The target is a hemerythrin-like domain-containing protein from Burkholderiales. Its binding site combines an N-terminal stretch of loops with a helical surface that mixes acidic and hydrophobic side chains.

Target sequence: MPNIPKWSHSLSVRNPRLDEQHIILIELSKELVELVARGPSTDEPIHRLLKEFSDYARRHDELEEGLLAANDCPTLAEHRRVHRAAEAELDRWMASASTESLDRKALVAYFQGWMEHHLTETDMPVSGYMHD

Starting 70-residue minibinder: QKPPSDAAAEILVAVRRGVPPDVVEDMFDDALDNIDLDSENGRYMYKVIREFRKPAREIMRKQAARAAAQ

The predicted pose of the binder on its target:
């Protein structure tokens, strides 16, 4: 069974506040996968946790984008597009949960890959522009 | 001795599971006390763990308010 990655110093973006937020997002992902594994009778508790994750991720993305803008990151526009696409995916998952039509196996696979996509593919290449 | 990042994750888990606030504060004190402040990585991780303290306390405050309202 795939495991959500453990945050380590090698995943640092060299900003303590952003690193703290990444650790929180990893923990929320783990909590979501564990909740699905317990097999709740409805999607409602999963929808609640998805909303919590999505709300936190949006605030986190706003902080990241603000730092990248302040530091003149040349690929800020692409970074914003990636964030908006990921947020739209979370909205689709929440919509499925709200209508009791959630594909739970696909959701788990999505969250097991979320931090790798967010950290390694999106944030790490531009971490030099994330300083305060 | 566990990595500071593992300690931070364990504290967050404890907070979300409703571990008593005095135990959570002891976990923070232990994590910060075990950091090697003579190293650059240690000084950095000290800052990261400090960033957890405010969100953790906010979660615990909300939990206590919900318990008192019941």
């Amino acid at each position: 069974m795939p495991n959500i990655p453990k945050w380590s110093h090698s995943l640092s973006v060299r900003n303590p506040r952003l690193d703290e937020q990444h650790i929180i997002l990893i923990e929320l992902s783990k909590e979501l996968v564990e909740l699905v594994a317990r097999g709740p009778s409805t999607d409602e508790p999963i929808h609640r946790l998805l909303k919590e994750f999505s709300d936190y991720a949006r605030r986190h993305d706003e902080l990241e984008e603000g730092l990248l803008a302040a530091n003149d990151c040349p690929t800020l526009a692409e970074h914003r597009r990636v964030h908006r696409a990921a947020e739209a995916e979370l909205d689709r998952w929440m919509a499925s949960a709200s209508t009791e039509s959630l594909d739970r196996k696909a959701l788990v696979a999505y969250f097991q890959g979320w931090m790798e996509h967010h950290l390694t593919e999106t944030d790490m290449p531009v971490s030099g522009y994330m300083h305060d | 001795q566990k990595p500071p990042s593992d300690a931070a994750a364990e504290i967050l888990v404890a907070v979300r599971r409703g571990v008593p606030p005095d135990v959570v504060e002891d976990m923070f004190d232990d994590a910060l006390d075990n950091i090697d402040l003579d190293s650059e990585n240690g000084r950095y991780m000290y800052k990261v763990i400090r960033e957890f303290r405010k969100p953790a306390r906010e979660i615990m405050r909300k939990q206590a308010a919900r318990a008192a309202a019941q």

Nothing here was measured in a lab: every structure is predicted, and every outcome is judged from the computed interface. Each variant is compared with the parent sequence, meaning the best design so far.

Is R16G, in the binder's first helix, neutral for predicted binding? No, it is highly detrimental. Arg16 forms salt bridges with target Glu31 and Glu52. Glycine has no side chain to replace them, and the variant cannot be placed reliably.

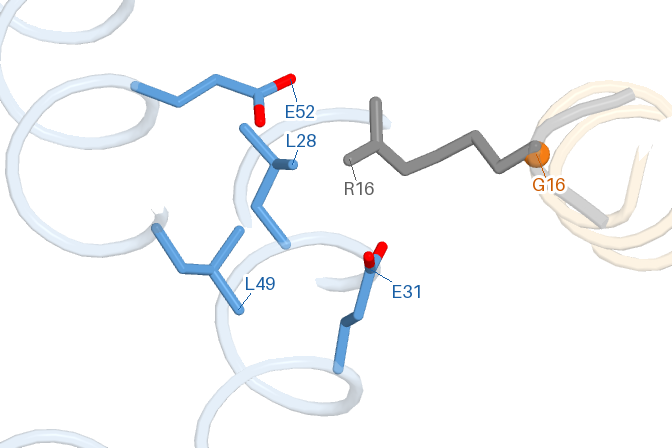
R16G overlaid on the parent pose near target Glu31 and Glu52, with the old side chain gray, the new residue orange and target residues blue. The close-ups each come from a single predicted structure, whose polar contacts are dashed; the text goes by what most predictions agree on, which may be fewer bonds.

Will E51Q, in the third helix, let the binder engage the target more strongly? No, less strongly, the prediction says. Glu51 lies against target Pro16, Arg17 and Glu20, whereas glutamine yields no dependable pose. The lost negative charge may have complemented Arg17.

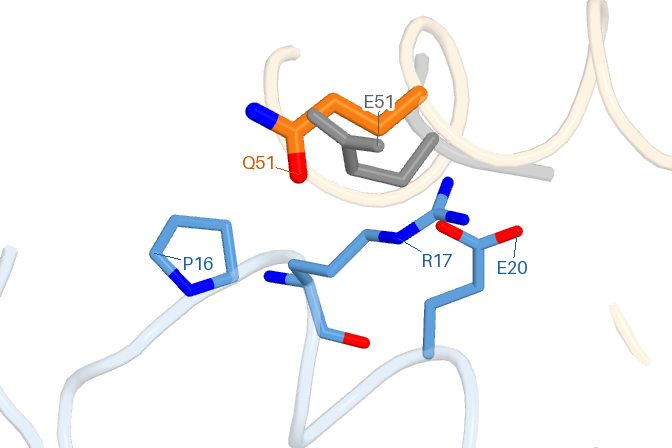
E51Q beside target Pro16, Arg17 and Glu20.

Does Y44M, also in the third helix, leave the target bound more firmly? No, the modelled hold is far weaker. Tyr44 hydrogen-bonds to target Ser12, Asp19 and the Asn15 backbone. Methionine lacks the hydroxyl, which probably explains why the binder's placement becomes uncertain.

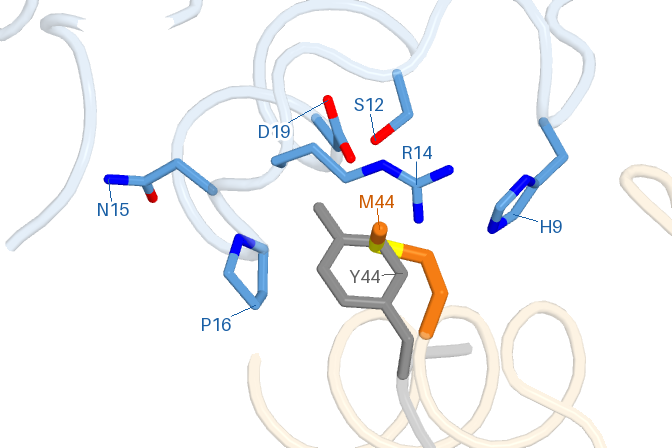
Y44M overlaid on the parent pose near target Ser12, Asn15 and Asp19.

Is D6E, in the first helix, a neutral change for binding? Yes, it is predicted to be about neutral. Glutamate keeps aspartate's salt bridge to target Lys6 and adds some packing, so either acid seems to serve.

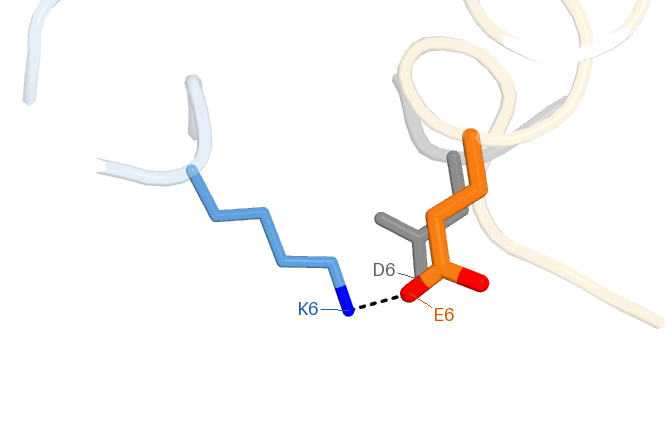
D6E beside target Lys6.

Will P55D, in the third helix, strengthen engagement? Yes, the predicted gain is large, and P55D joins the parent sequence. Proline only grazes target Glu20, and aspartate puts a like charge near it, so the contacts do not explain the gain. Removing proline may steady the helix.

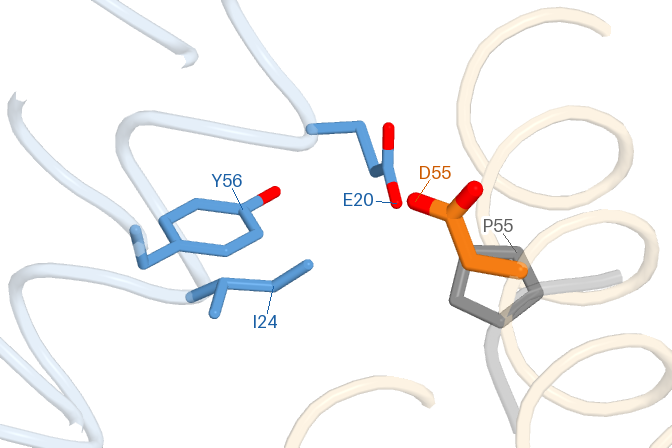
P55D with target Glu20, Ile24 and Tyr56.

Is the target held more firmly with F52K, in the third helix? No, it is expected to be held far less firmly. Phe52 rests against target Glu20, Ile23 and Ile24, while lysine gives no trustworthy pose. Burying a charge against the isoleucines is probably costly.

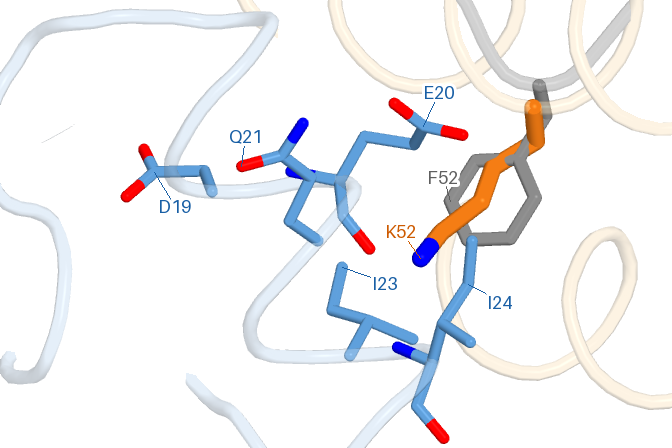
F52K overlaid on the parent pose near target Glu20, Ile23 and Ile24.

Is Y44H neutral for computed binding? No, it is beneficial and is carried forward. Histidine keeps the hydrogen bonds to target Ser12 and Asp19 and the packing against Arg14 and Pro16, while the backbone bond to Asn15 becomes a packing contact. The smaller polar ring may fit this loop better.

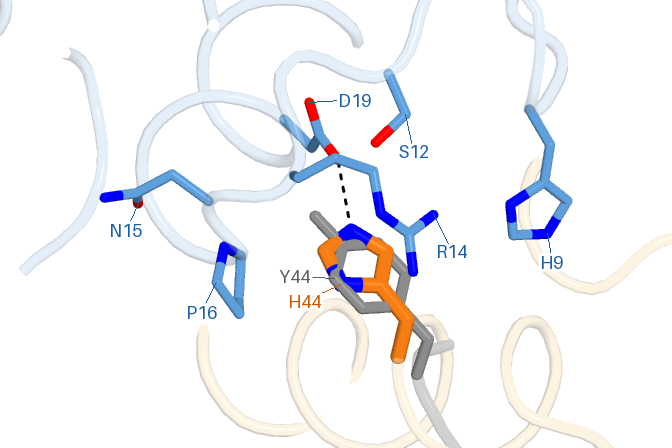
Y44H among target Ser12, Arg14, Asn15, Pro16 and Asp19.

Will H44N make the binder engage more strongly? No, predicted binding weakens. Asparagine still hydrogen-bonds to target Ser12 and Asp19 but loses the packing on Arg14, Asn15 and Pro16, suggesting that the ring matters too. Elsewhere, binder Arg16 loses its bridge to target Glu52.

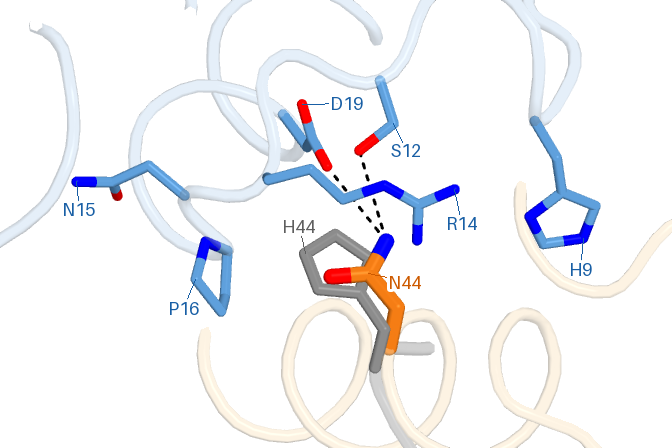
H44N among target Ser12, Arg14, Asn15, Pro16 and Asp19.

Does D6K tighten the hold on the target? No, the modelled hold is much looser, with no reliable pose. The mutation replaces the salt bridge to target Lys6 with a second positive charge, which probably repels it.

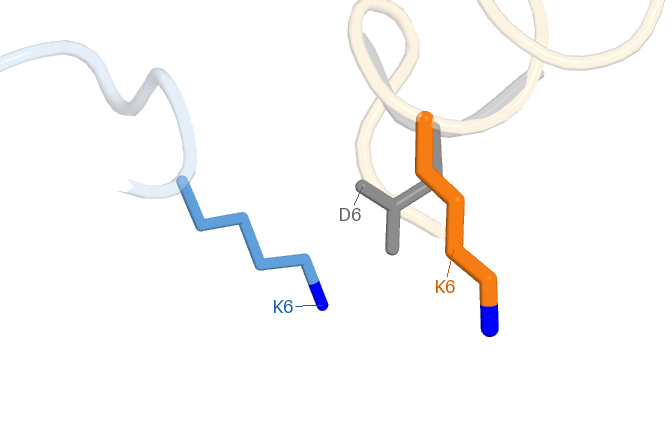
D6K overlaid on the parent pose near target Lys6.

Is K47E, in the third helix, a neutral change? Yes, predicted binding is about the same. Both side chains lean on target Pro16, a contact that appears indifferent to their charge.

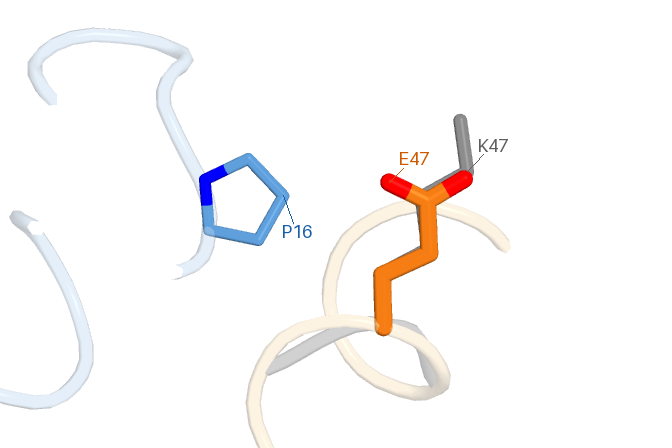
K47E beside target Pro16.

Will R16L give stronger engagement? No, computed binding is far weaker. Leucine reaches target Leu28 but gives up the salt bridges to Glu31 and Glu52. A hydrophobic contact seems a poor trade for that charge pairing.

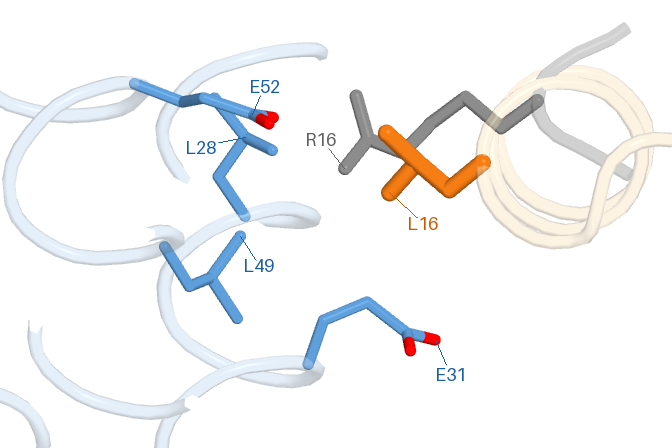
R16L with target Leu28, Glu31 and Glu52.

Does R16Y leave the target bound more firmly than the parent sequence does? No, far less firmly in the prediction. The binder adopts a different pose, with tyrosine against target Ile23 and Glu27. Arginine's salt bridges are again missing, which points to a need for its charge.

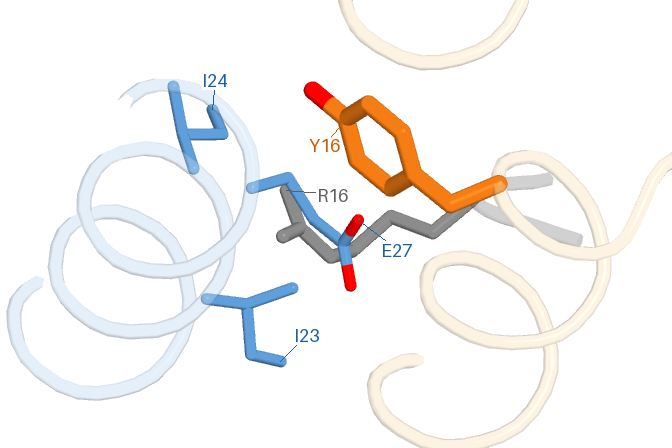
R16Y near target Ile23, Ile24 and Glu27, with the parent binder overlaid on the variant's pose.

Is E40L, in the third helix, neutral for binding? No, it is predicted to be detrimental. Glu40 forms a salt bridge with target Arg14, whereas leucine finds no lasting partner. Losing that attraction is the likely cost.

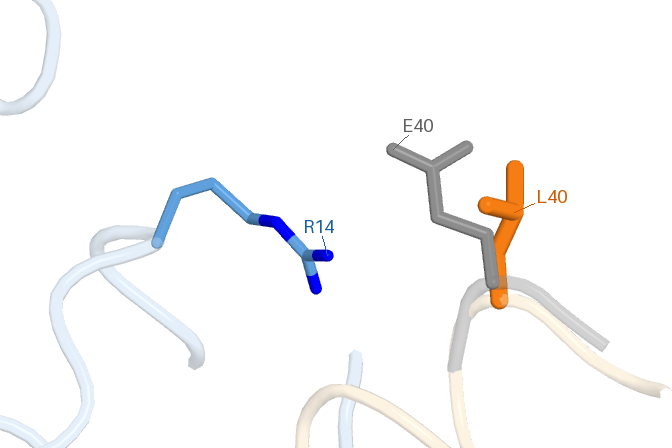
E40L near target Arg14.

Will H44E let the binder engage more strongly? No, expected binding falls sharply, and the pose is uncertain. Histidine hydrogen-bonds to target Ser12 and Asp19, but glutamate has no ring, normally cannot donate a side-chain hydrogen bond, and probably repels Asp19.

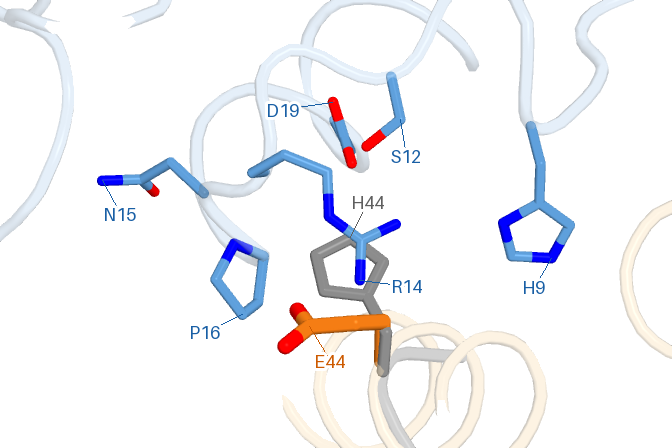
H44E overlaid on the parent pose near target Ser12 and Asp19.

Is the target bound more firmly with N41S, in the third helix? No, about as firmly in the model. Serine touches target His9 as asparagine does, and binder Met45 loses its own His9 contact at no evident cost.

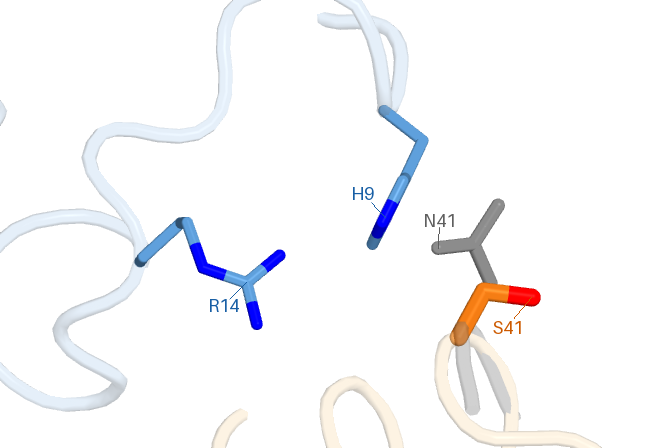
N41S with target His9 and Arg14.

Is F52L neutral as far as predicted binding goes? No, it is beneficial and enters the parent sequence. Leucine keeps the contacts with target Glu20 and Ile24 and releases Ile23, which binder Leu12 now covers. Binder Asp6 and Arg16 also gain packing, so the smaller hydrophobic side chain may let the first helix settle closer.

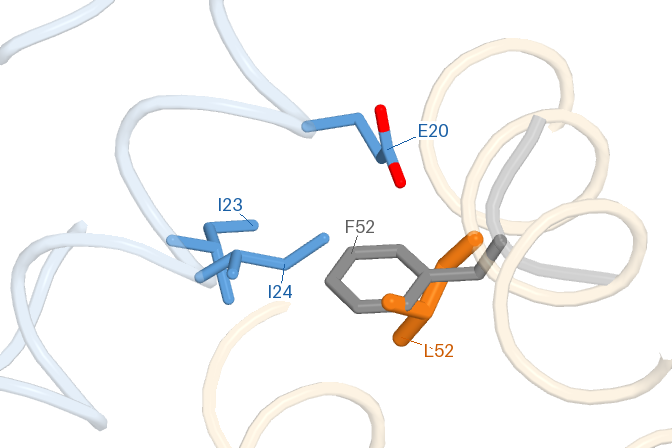
F52L against target Glu20, Ile23 and Ile24.

Will D55Q strengthen engagement with the target? No, modelled binding weakens. Glutamine keeps the contact with target Ile24 and removes the like charge near Glu20, so the local contacts do not account for the decline. Binder Asp6 does lose packing against target Lys6, perhaps through a small shift.

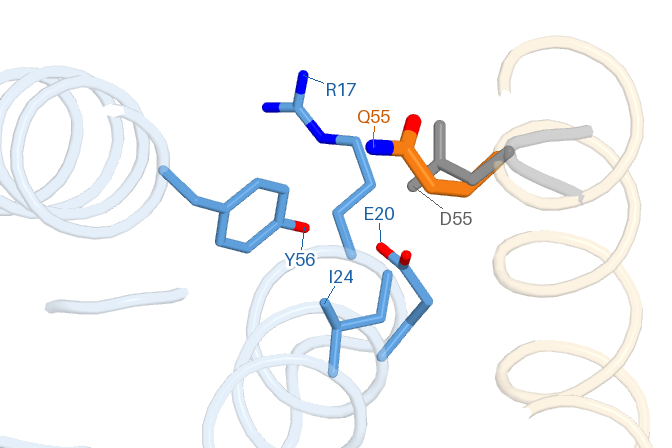
D55Q with target Arg17, Glu20, Ile24 and Tyr56.

The best design overall carries Y44H+F52L+P55D. Its interface is modelled with confidence, and its predicted binding is far better than that of the start.

Final sequence: QKPPSDAAAEILVAVRRGVPPDVVEDMFDDALDNIDLDSENGRHMYKVIRELRKDAREIMRKQAARAAAQ

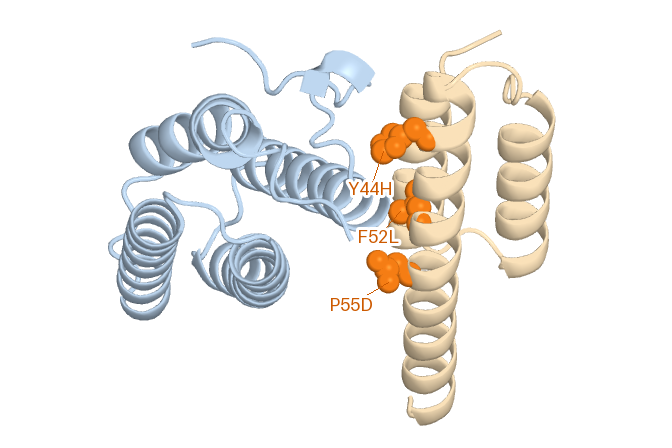
The final complex, with the target pale blue, the binder pale orange and the side chains changed by Y44H+F52L+P55D as orange spheres.

The predictions favor a binder that answers this target's charges: arginine at 16 for target Glu31 and Glu52, either acid at 6 for target Lys6, and glutamates at 40 and 51 near target Arg14 and Arg17. At binder position 44 they favor a polar ring, histidine over tyrosine, that both hydrogen-bonds to target Ser12 and Asp19 and packs against the loop. Position 52 calls for a hydrophobic side chain, leucine over phenylalanine, which shares the target's Ile23 and Ile24 patch with binder Leu12. Aspartate is preferred to proline or glutamine at 55, for reasons the contacts leave open, while positions 41 and 47 tolerate the mutations tried.

The changes to avoid, by these predictions, are removing the charge at 16, 40 or 51, putting lysine at 6 or 52, and giving up the hydrogen-bonding ring at 44.